# Nanobody mutations against ribosomal silencing factor RsfS

The target was RsfS from a Bacteroidota bacterium, a ribosomal silencing factor that keeps ribosomal subunits from joining. Its site combined a largely hydrophobic strand surface with neighboring helices and loops bearing aromatic and charged side chains. All structures and binding effects here were computed, and only experiments could confirm them.

Target sequence: MSKRAAPAKTALPTAERLALVQEVLASKKVEDILSLDLRSLGYLLCDYFVIGTAESDRQAQAAVDGILTRLKEVEGPLDSYRVEGYEVGQWILLDLGDIIVHVQQPEVRRYYRLEELWGDAKQYPYA

Starting nanobody: QVQLVESGGGLVQPGGSLRLSCAASGFTFFVAIMSWVRQAPGEGFEWVSSIITPNNTRDGDSAKGRFTTSRDDAKNTLYLQMSNLQPEDTGVYYCATEGPSDSGVGLASWGQGTQVTVSS

The two are predicted to dock like this:
């Protein structure tokens, strides 16, 4: 593999962040990964939701930790982010600014059905 | 720390109007499902409405046709516009949030409430 010095780290464009988030979720065995494009709704607060299903609090926590670890490795220190619901782990929200990641256990995913509540957004599953 | 502070309640005559506000902080407001819940004297809690997006609301039977729920995500504020108020609308009105929380999921965080009294 390459031995050259890494270039100075910079924030990824949102599309590349989105792909990285999806890849980490998949690597942690998060299922039913779905992205919602919020830009078409006239919202300027973020660009995307990414929703996935984790079977346990530990899996949900590992997925969120993995996203943060990978983003910090690629971008360097993150300027700001927020995590909600981490300790309980039934629904963890990771707010990256441009992307909001929702990792939900199955009962929570089925009850709230965020993809239906935000059904006017363009949606695409992860392959 | 999640904080929800209701205001705008008061004494009003039947047929009158009030606008309730709920100032929110300590969480990602625009993602949250926000709700109004009320409690009449000596009664249990009654769901009034929920709002997911500015264009996606759910109203309880008591709210249909008379109450309008709205949100201003830039100001982290939830609103309830009440019209044609009647004595049976008397009670304490609470703002609540649904979503991820270190206390669990569901209507996990509530405000202190604001009193609405409809009396001649």
């Amino acid at each position: 593999m390459s031995k050259r010095a890494a270039p100075a780290k910079t924030a990824l464009p949102t599309a590349e962040r989105l792909a990285l988030v999806q890849e980490v979720l998949a690597s942690k065995k998060v299922e039913d990964i779905l992205s919602l494009d919020l830009r078409s709704l006239g919202y300027l607060l973020c660009d995307y939701f990414v929703i996935g299903t984790a079977e346990s609090d530990r899996q949900a926590q590992a997925a969120v930790d993995g996203i943060l670890t990978r983003l910090k490795e690629v971008e360097g220190p993150l300027d700001s982010y927020r995590v909600e619901g981490y300790e309980v782990g039934q629904w963890i929200l990771l707010d990256l600014g441009d992307i909001i990641v929702h990792v939900q256990q199955p009962e929570v995913r089925r009850y709230y059905r965020l993809e239906e509540l935000w059904g006017d957004a363009k949606q695409y599953p992860y392959a | 720390q999640v904080q929800l502070v209701e205001s705008g309640g008061g004494l009003v005559q039947p047929g009158g109007s009030l606008r309730l506000s709920c100032a929110a902080s300590g969480f990602t407001f625009f993602v949250a499902i926000m709700s109004w819940v009320r409690q009449a004297p000596g009664e249990g809690f009654e769901w009034v409405s929920s709002i997911i997006t500015p264009n996606n609301t759910r109203d309880g039977d008591s709210a249909k046709g008379r109450f309008t729920t709205s949100r201003d995500d830039a100001k982290n504020t939830l609103y309830l516009q009440m019209s044609n108020l009647q004595p049976e609308d008397t009670g304490v009105y609470y703002c609540a949030t649904e979503g991820p929380s270190d206390s669990g999921v569901g209507l996990a965080s509530w405000g202190q409430g604001t009193q609405v009294t409809v009396s001649s």

Numbering is sequential along each chain and follows no antibody scheme. Mutations are always in the nanobody, and target residues are identified as such. Each mutant was built on and compared with the baseline, the best design up to that point.

## 1. I52S+T53W+G99V+P100R

In CDR2, I52 lay against target L117 and T53 against target W118. In CDR3, G99 grazed target W91, while P100 rested on target E84, W91 and L93.

Predicted affinity fell sharply, and the mutant could not be placed reliably. Added bulk or the loss of proline's rigidity may have spoiled the fit, but no mutation could be singled out.

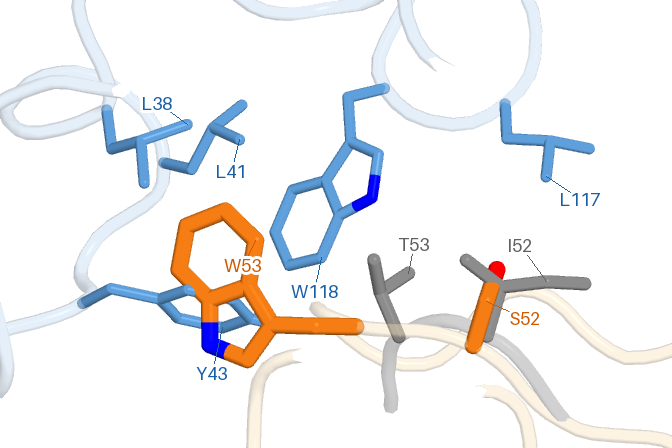
T53W and I52S laid onto the earlier pose near target L117 and W118, with old side chains gray, new ones orange and target residues blue. Here and below, any dashes link polar atoms that lie close in one sampled model; the text counts only contacts that most of the models share.

## 2. V31H

V31 in CDR1 sat among target F49, L93 and I100. Histidine brought a large decrease in predicted affinity and left the binding mode uncertain. A bigger, polar ring was probably a poor match for this hydrophobic patch.

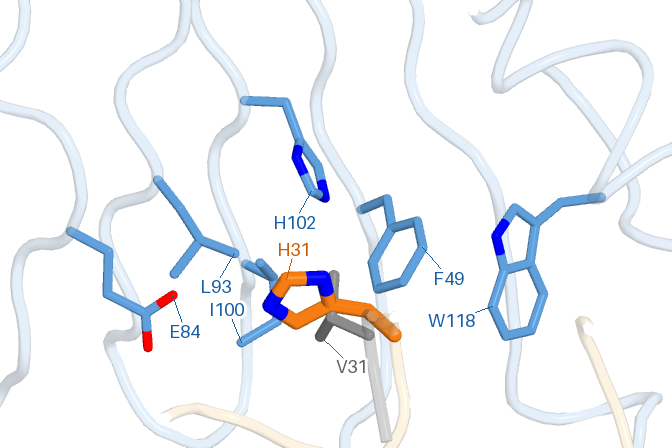
V31H with target F49, L93, I100 and H102.

## 3. V105Y

V105 in CDR3 contacted target W91, V108 and Y112. Predicted affinity rose with tyrosine, and V105Y entered the baseline.

Y105 lay against target Q90, V108, Y111 and Y112 and made a backbone hydrogen bond to Q90. The ring likely covered this partly aromatic surface better than valine, outweighing the loss of a hydrogen bond from nanobody T28 to target D95.

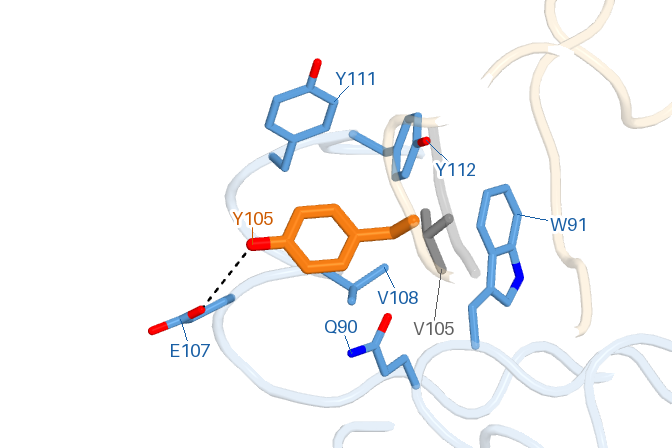
V105Y with target Q90, W91, V108, Y111 and Y112.

## 4. G99R

G99 had only marginal contact with target W91. Arginine left predicted affinity essentially unchanged and was not kept.

R99 formed a salt bridge with target E84, and nanobody T28 regained its bond to target D95. The cost of desolvating and ordering a long, charged side chain may have cancelled these gains.

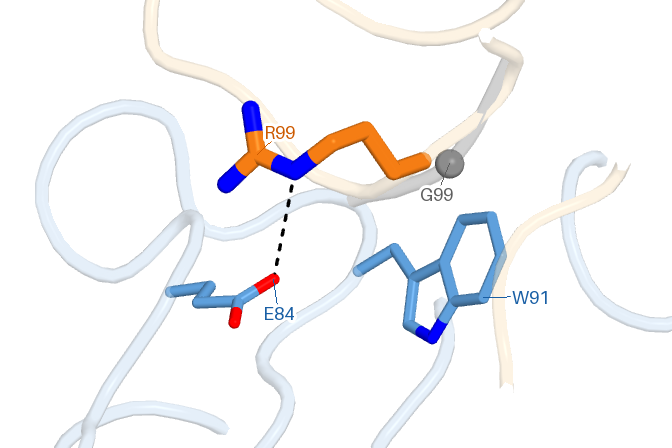
G99R with target E84 and W91.

## 5. A32R

A32 in CDR1 had no lasting contact with the target. Arginine here increased predicted affinity, so A32R was carried forward.

R32 formed a salt bridge with target E84. Nanobody T28 also engaged target D95, and nanobody V31 exchanged target H102 for I100. Since R99 had reached the same glutamate without benefit, the approach geometry or the settling of CDR1 probably mattered as much as the charge.

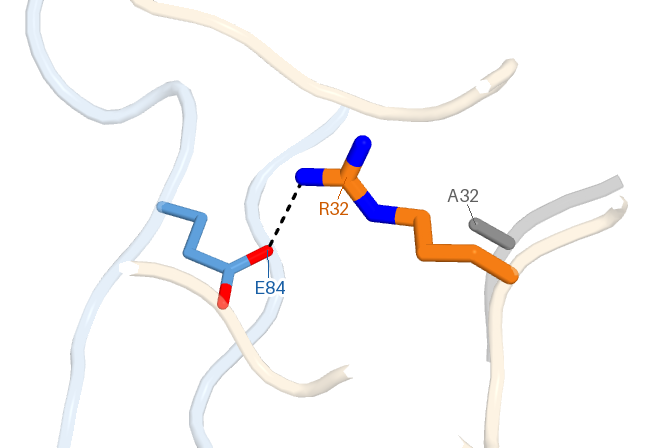
A32R with target E84.

## 6. G26E+T28L+G104K+Y105W

G26 skimmed target R82, and T28 hydrogen-bonded to target E84 and D95. G104 brushed target V88 and Q90, while Y105 met target Q90, V108 and Y112.

The combination caused a steep fall in predicted affinity. L28 traded the hydrogen bonds for contact with target L93, D95 and I100. E26 remained peripheral, and K104 found no steady partner. W105 added target Y111 and a hydrogen bond to target E107. Losing T28's polar bonds or the glycines' flexibility could explain the fall, and tryptophan's own effect stayed unknown.

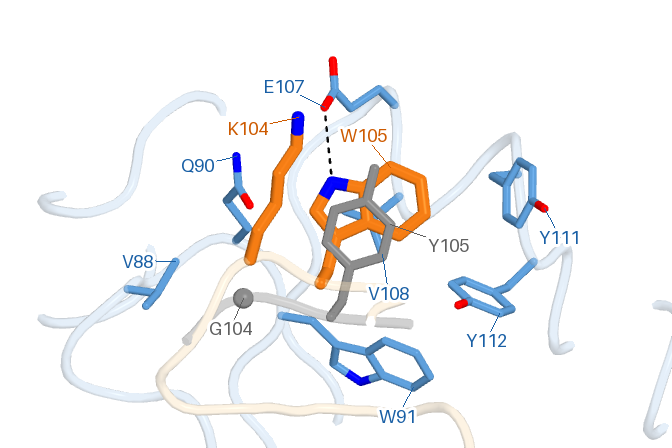
Y105W and G104K with target V88, Q90, E107, V108, Y111 and Y112.

## 7. N56G

N56 in CDR2 made only glancing contact with target L117. Predicted affinity held steady, and the baseline retained asparagine. G56 had no persistent contact, suggesting that the side chain contributed little in this pose.

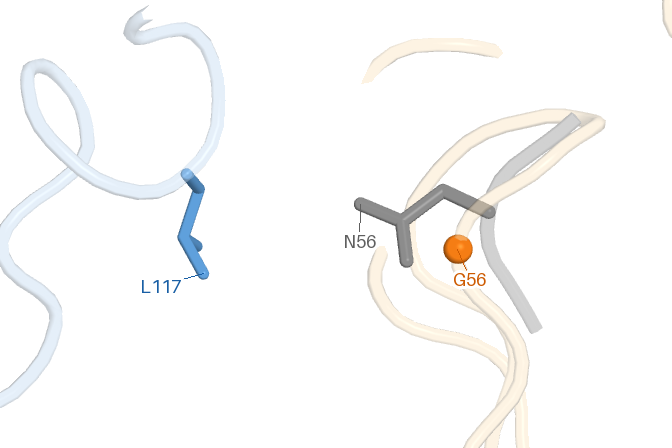
N56G with target L117.

## 8. T28S

T28 hydrogen-bonded to target E84 and D95 and also rested against D95. With serine, predicted affinity decreased.

S28 preserved the hydrogen bonds but not the packing, and nanobody F27 lost its backbone hydrogen bond to target R82. Threonine's methyl group may have helped hold this stretch of CDR1 in place.

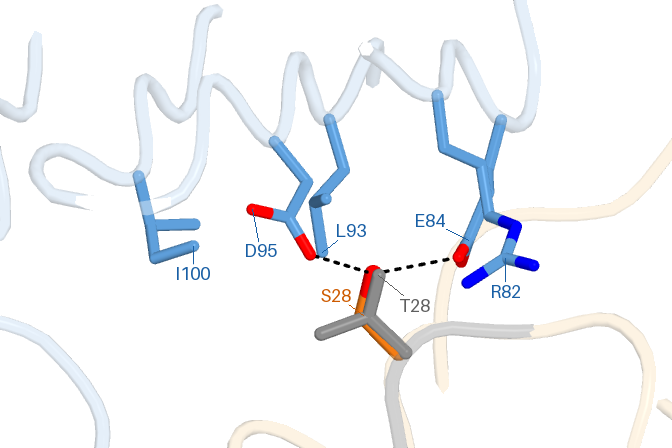
T28S with target R82, E84 and D95.

## 9. F27W

F27 was linked to target R82 by a backbone hydrogen bond. Predicted affinity fell a long way.

W27 lost that bond and merely brushed target R82 and E84. Phenylalanine here often supports the CDR1 fold, so the larger ring may have distorted the loop.

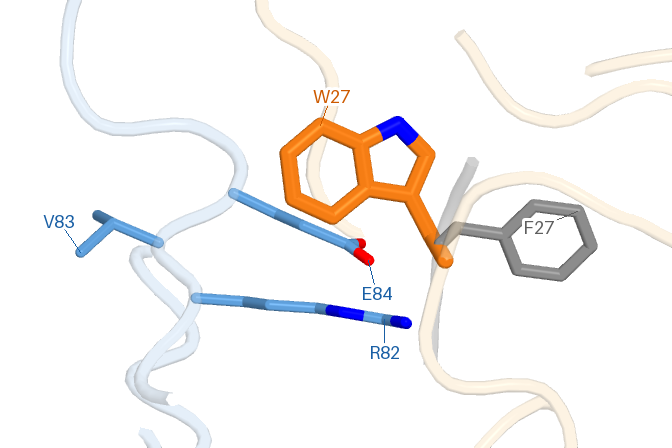
F27W with target R82, V83 and E84.

## 10. I52G+N55S+T57S+G99Q

In this baseline, CDR2 residues I52, N55 and T57 had no stable target contacts, and G99 only grazed target W91. Predicted affinity increased, and all four mutations were kept.

The pose shifted. S55 hydrogen-bonded to target D120, G52 came near target L117 and W118, Q99 lightly met target E84 and W91, and S57 stayed unengaged. Nanobody V31 gained target C46 and I33 gained target L114. Meanwhile F27 and T28 lost their bonds to target R82 and E84, and nanobody R32 approached the like-charged R82. A slimmer CDR2 may have allowed closer seating on the helix, though the credit belonged to the set.

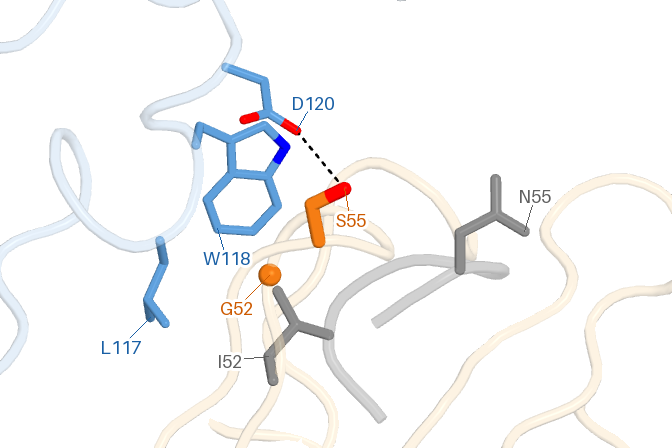
I52G and N55S with target L117, W118 and D120.

## 11. F30Y+G52I+S55G+N56F

F30 lay against target Y43, L45 and C46, and G52 was near target L117 and W118. S55 and N56 both hydrogen-bonded to target D120, with N56 also touching L117.

A large drop in predicted affinity followed, with no dependable pose. The mutant removed the side chains at 55 and 56 that bonded to the aspartate and restored bulk at 52. Either could have hurt, as could the hydroxyl added at 30.

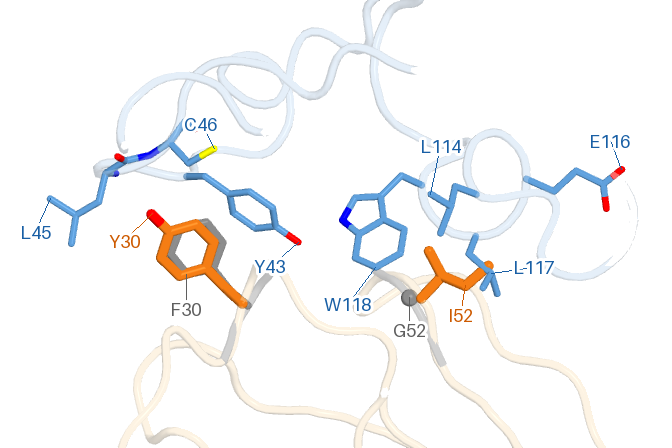
F30Y and G52I laid onto the earlier pose near target Y43, L45, C46, L117 and W118.

## 12. S103D

S103 in CDR3 lightly touched target Q90. Predicted affinity fell with aspartate.

D103 only skimmed target V88, while nanobody F30 lost target Y43 and V31 lost target C46. An unpaired negative charge may have been unwelcome, but the local contacts did not explain those distant losses.

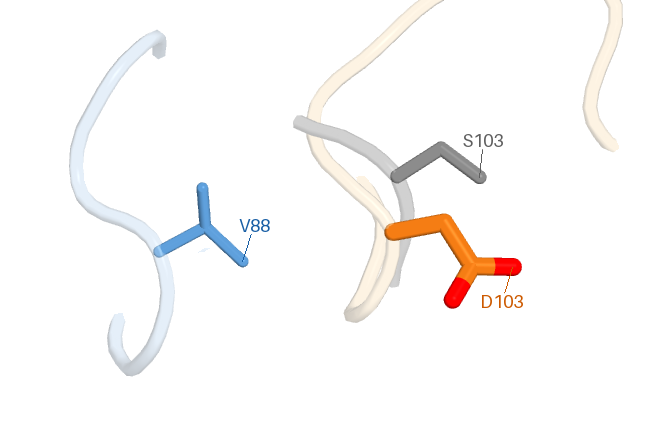
S103D with target V88.

## 13. Y105Q

Y105 now covered target Q90, W91, V108 and Y112. Glutamine decreased predicted affinity greatly.

Q105 held no steady contact, and neighboring G106 lost its backbone hydrogen bond to target Y112. A flexible amide apparently could not replace the ring's broad nonpolar face.

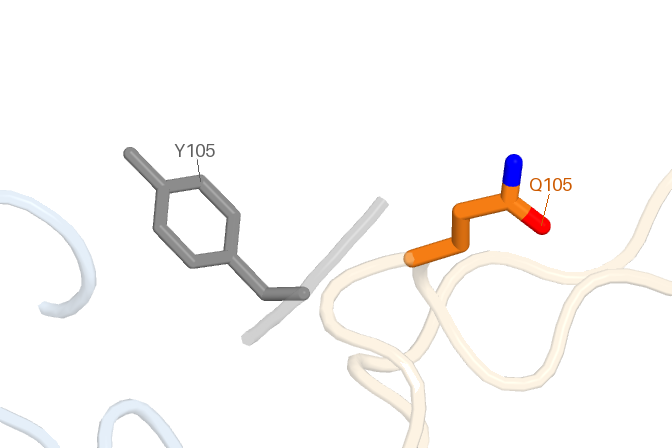
Y105Q with the old binder laid onto the new pose and no target residue close enough to be drawn.

## 14. G52A

G52 sat at the edge of contact with target L117 and W118. Adding a methyl group made predicted affinity fall steeply.

A52 pressed against target L117, but nanobody F30 and V31 lost target Y43 and C46, respectively. Isoleucine had been accommodated in the earlier pose, so the shifted one probably needed glycine's small size or backbone freedom.

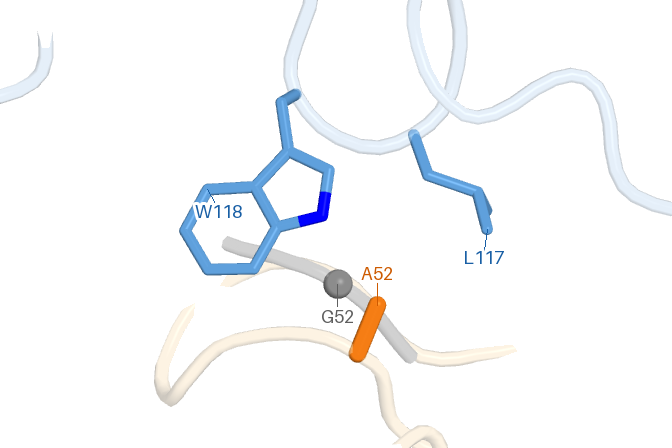
G52A with target L117 and W118.

## 15. F30V+R32K+E98R+P100V

F30 contacted target Y43, L45 and C46, and R32 paired with target E84. E98 hydrogen-bonded to target Y112, and P100 rested on target E84, W91 and L93.

Predicted affinity was far lower, and no trustworthy pose emerged. Shrinking an aromatic residue, reversing a charge and removing a proline were all plausible causes that could not be separated.

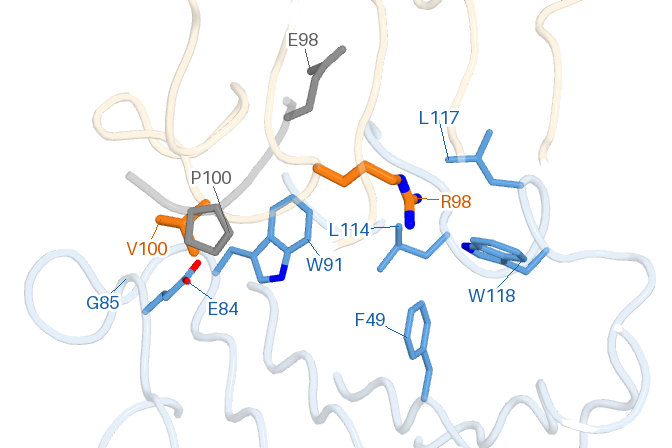
P100V and E98R with target E84, W91, L114 and L117.

## 16. F30R+G52S+T53I+Y105N

F30 met target Y43, L45 and C46, and G52 bordered target L117 and W118. T53 hydrogen-bonded to target D120 and the L117 backbone while lying against W118. Y105 spanned target Q90, W91, V108 and Y112.

Predicted affinity decreased heavily. In a shifted pose, R30 formed a salt bridge with target D95, S52 touched target W118, and I53 met target L41 and W118 without threonine's hydrogen bonds. N105 hardly reached target V88 and Q90. The earlier single mutants at 52 and 105 made those positions likely contributors.

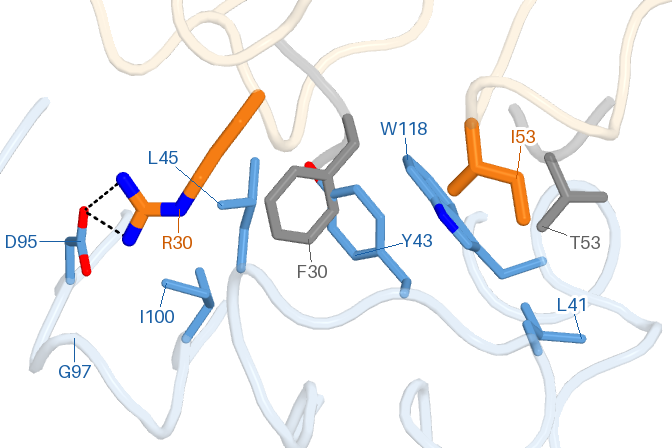
F30R and T53I with target L41, Y43, L45, D95 and W118.

## 17. S103N

S103 had slight contact with target Q90. Predicted affinity stayed about level, and serine was retained.

N103 made the same light contact. Because asparagine is close to aspartate in size, the penalty for S103D more likely came from charge than bulk.

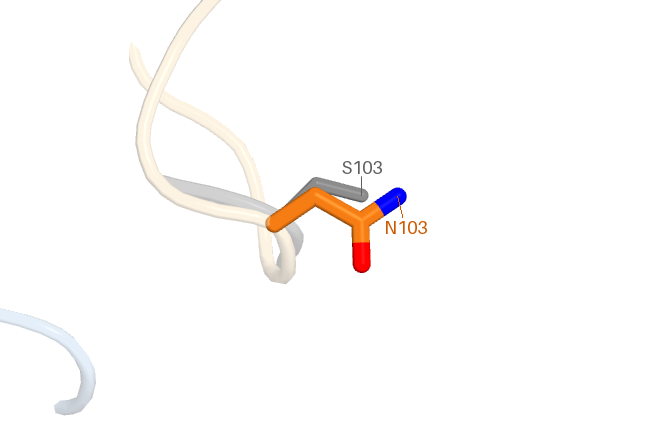
S103N, with no target residue close enough to be drawn.

## 18. Y105R

Y105 lay across target Q90, W91, V108 and Y112. With arginine, predicted affinity fell, though less than with glutamine.

R105 gave up those contacts and leaned on target Y111. Its long chain and flat guanidinium group may have partly imitated the ring.

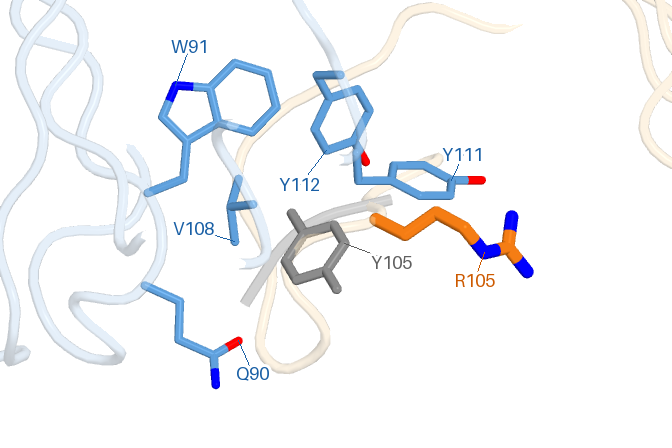
Y105R with target Q90, W91, V108, Y111 and Y112.

## The best design and what the target favors

Mutant 10 was the best overall, carrying A32R+I52G+N55S+T57S+G99Q+V105Y. Its predicted affinity was far above that of the starting nanobody, and its interface was modelled with confidence.

Final nanobody: QVQLVESGGGLVQPGGSLRLSCAASGFTFFVRIMSWVRQAPGEGFEWVSSIGTPSNSRDGDSAKGRFTTSRDDAKNTLYLQMSNLQPEDTGVYYCATEQPSDSGYGLASWGQGTQVTVSS

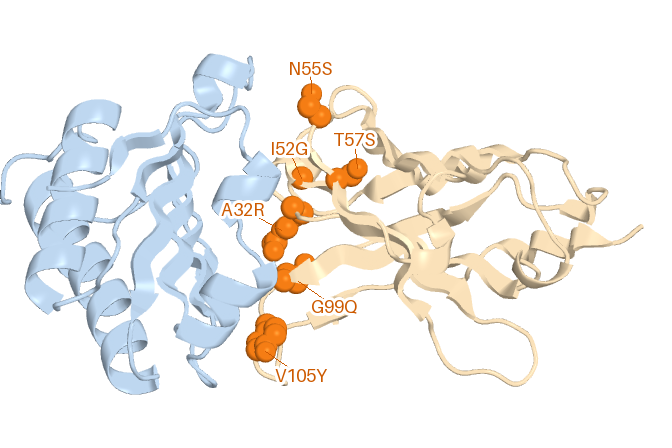
The final complex, with the target pale blue, the nanobody pale orange and side chains that differ from the start as orange spheres.

The predictions favored hydrophobic coverage bordered by well-placed polar groups. In CDR1, F30 covered target Y43, L45 and C46, compact V31 fitted target C46, F49 and I100, and R32 paired with target E84. I33 contacted target Y112, L114, L117 and W118.

In CDR2, the final pose favored glycine at 52, with polar T53, S55 and N56 bonding to target D120 and R58 pairing with target E116. In CDR3, tyrosine was preferred at 105, supported by P100 against target W91 and L93, and by E98 and G106 bonding to target Y112. Apart from 31, 32, 52 and 105, these roles rested mainly on modelled contacts.

The predictions argued against histidine at 31, even a methyl group at 52 in the final pose, aspartate at 103 and flexible polar replacements at 105. In the earlier pose, they also disfavored enlarging F27 or trimming T28. A new salt bridge or extra contact was not enough by itself, and the better designs kept all three loops seated together.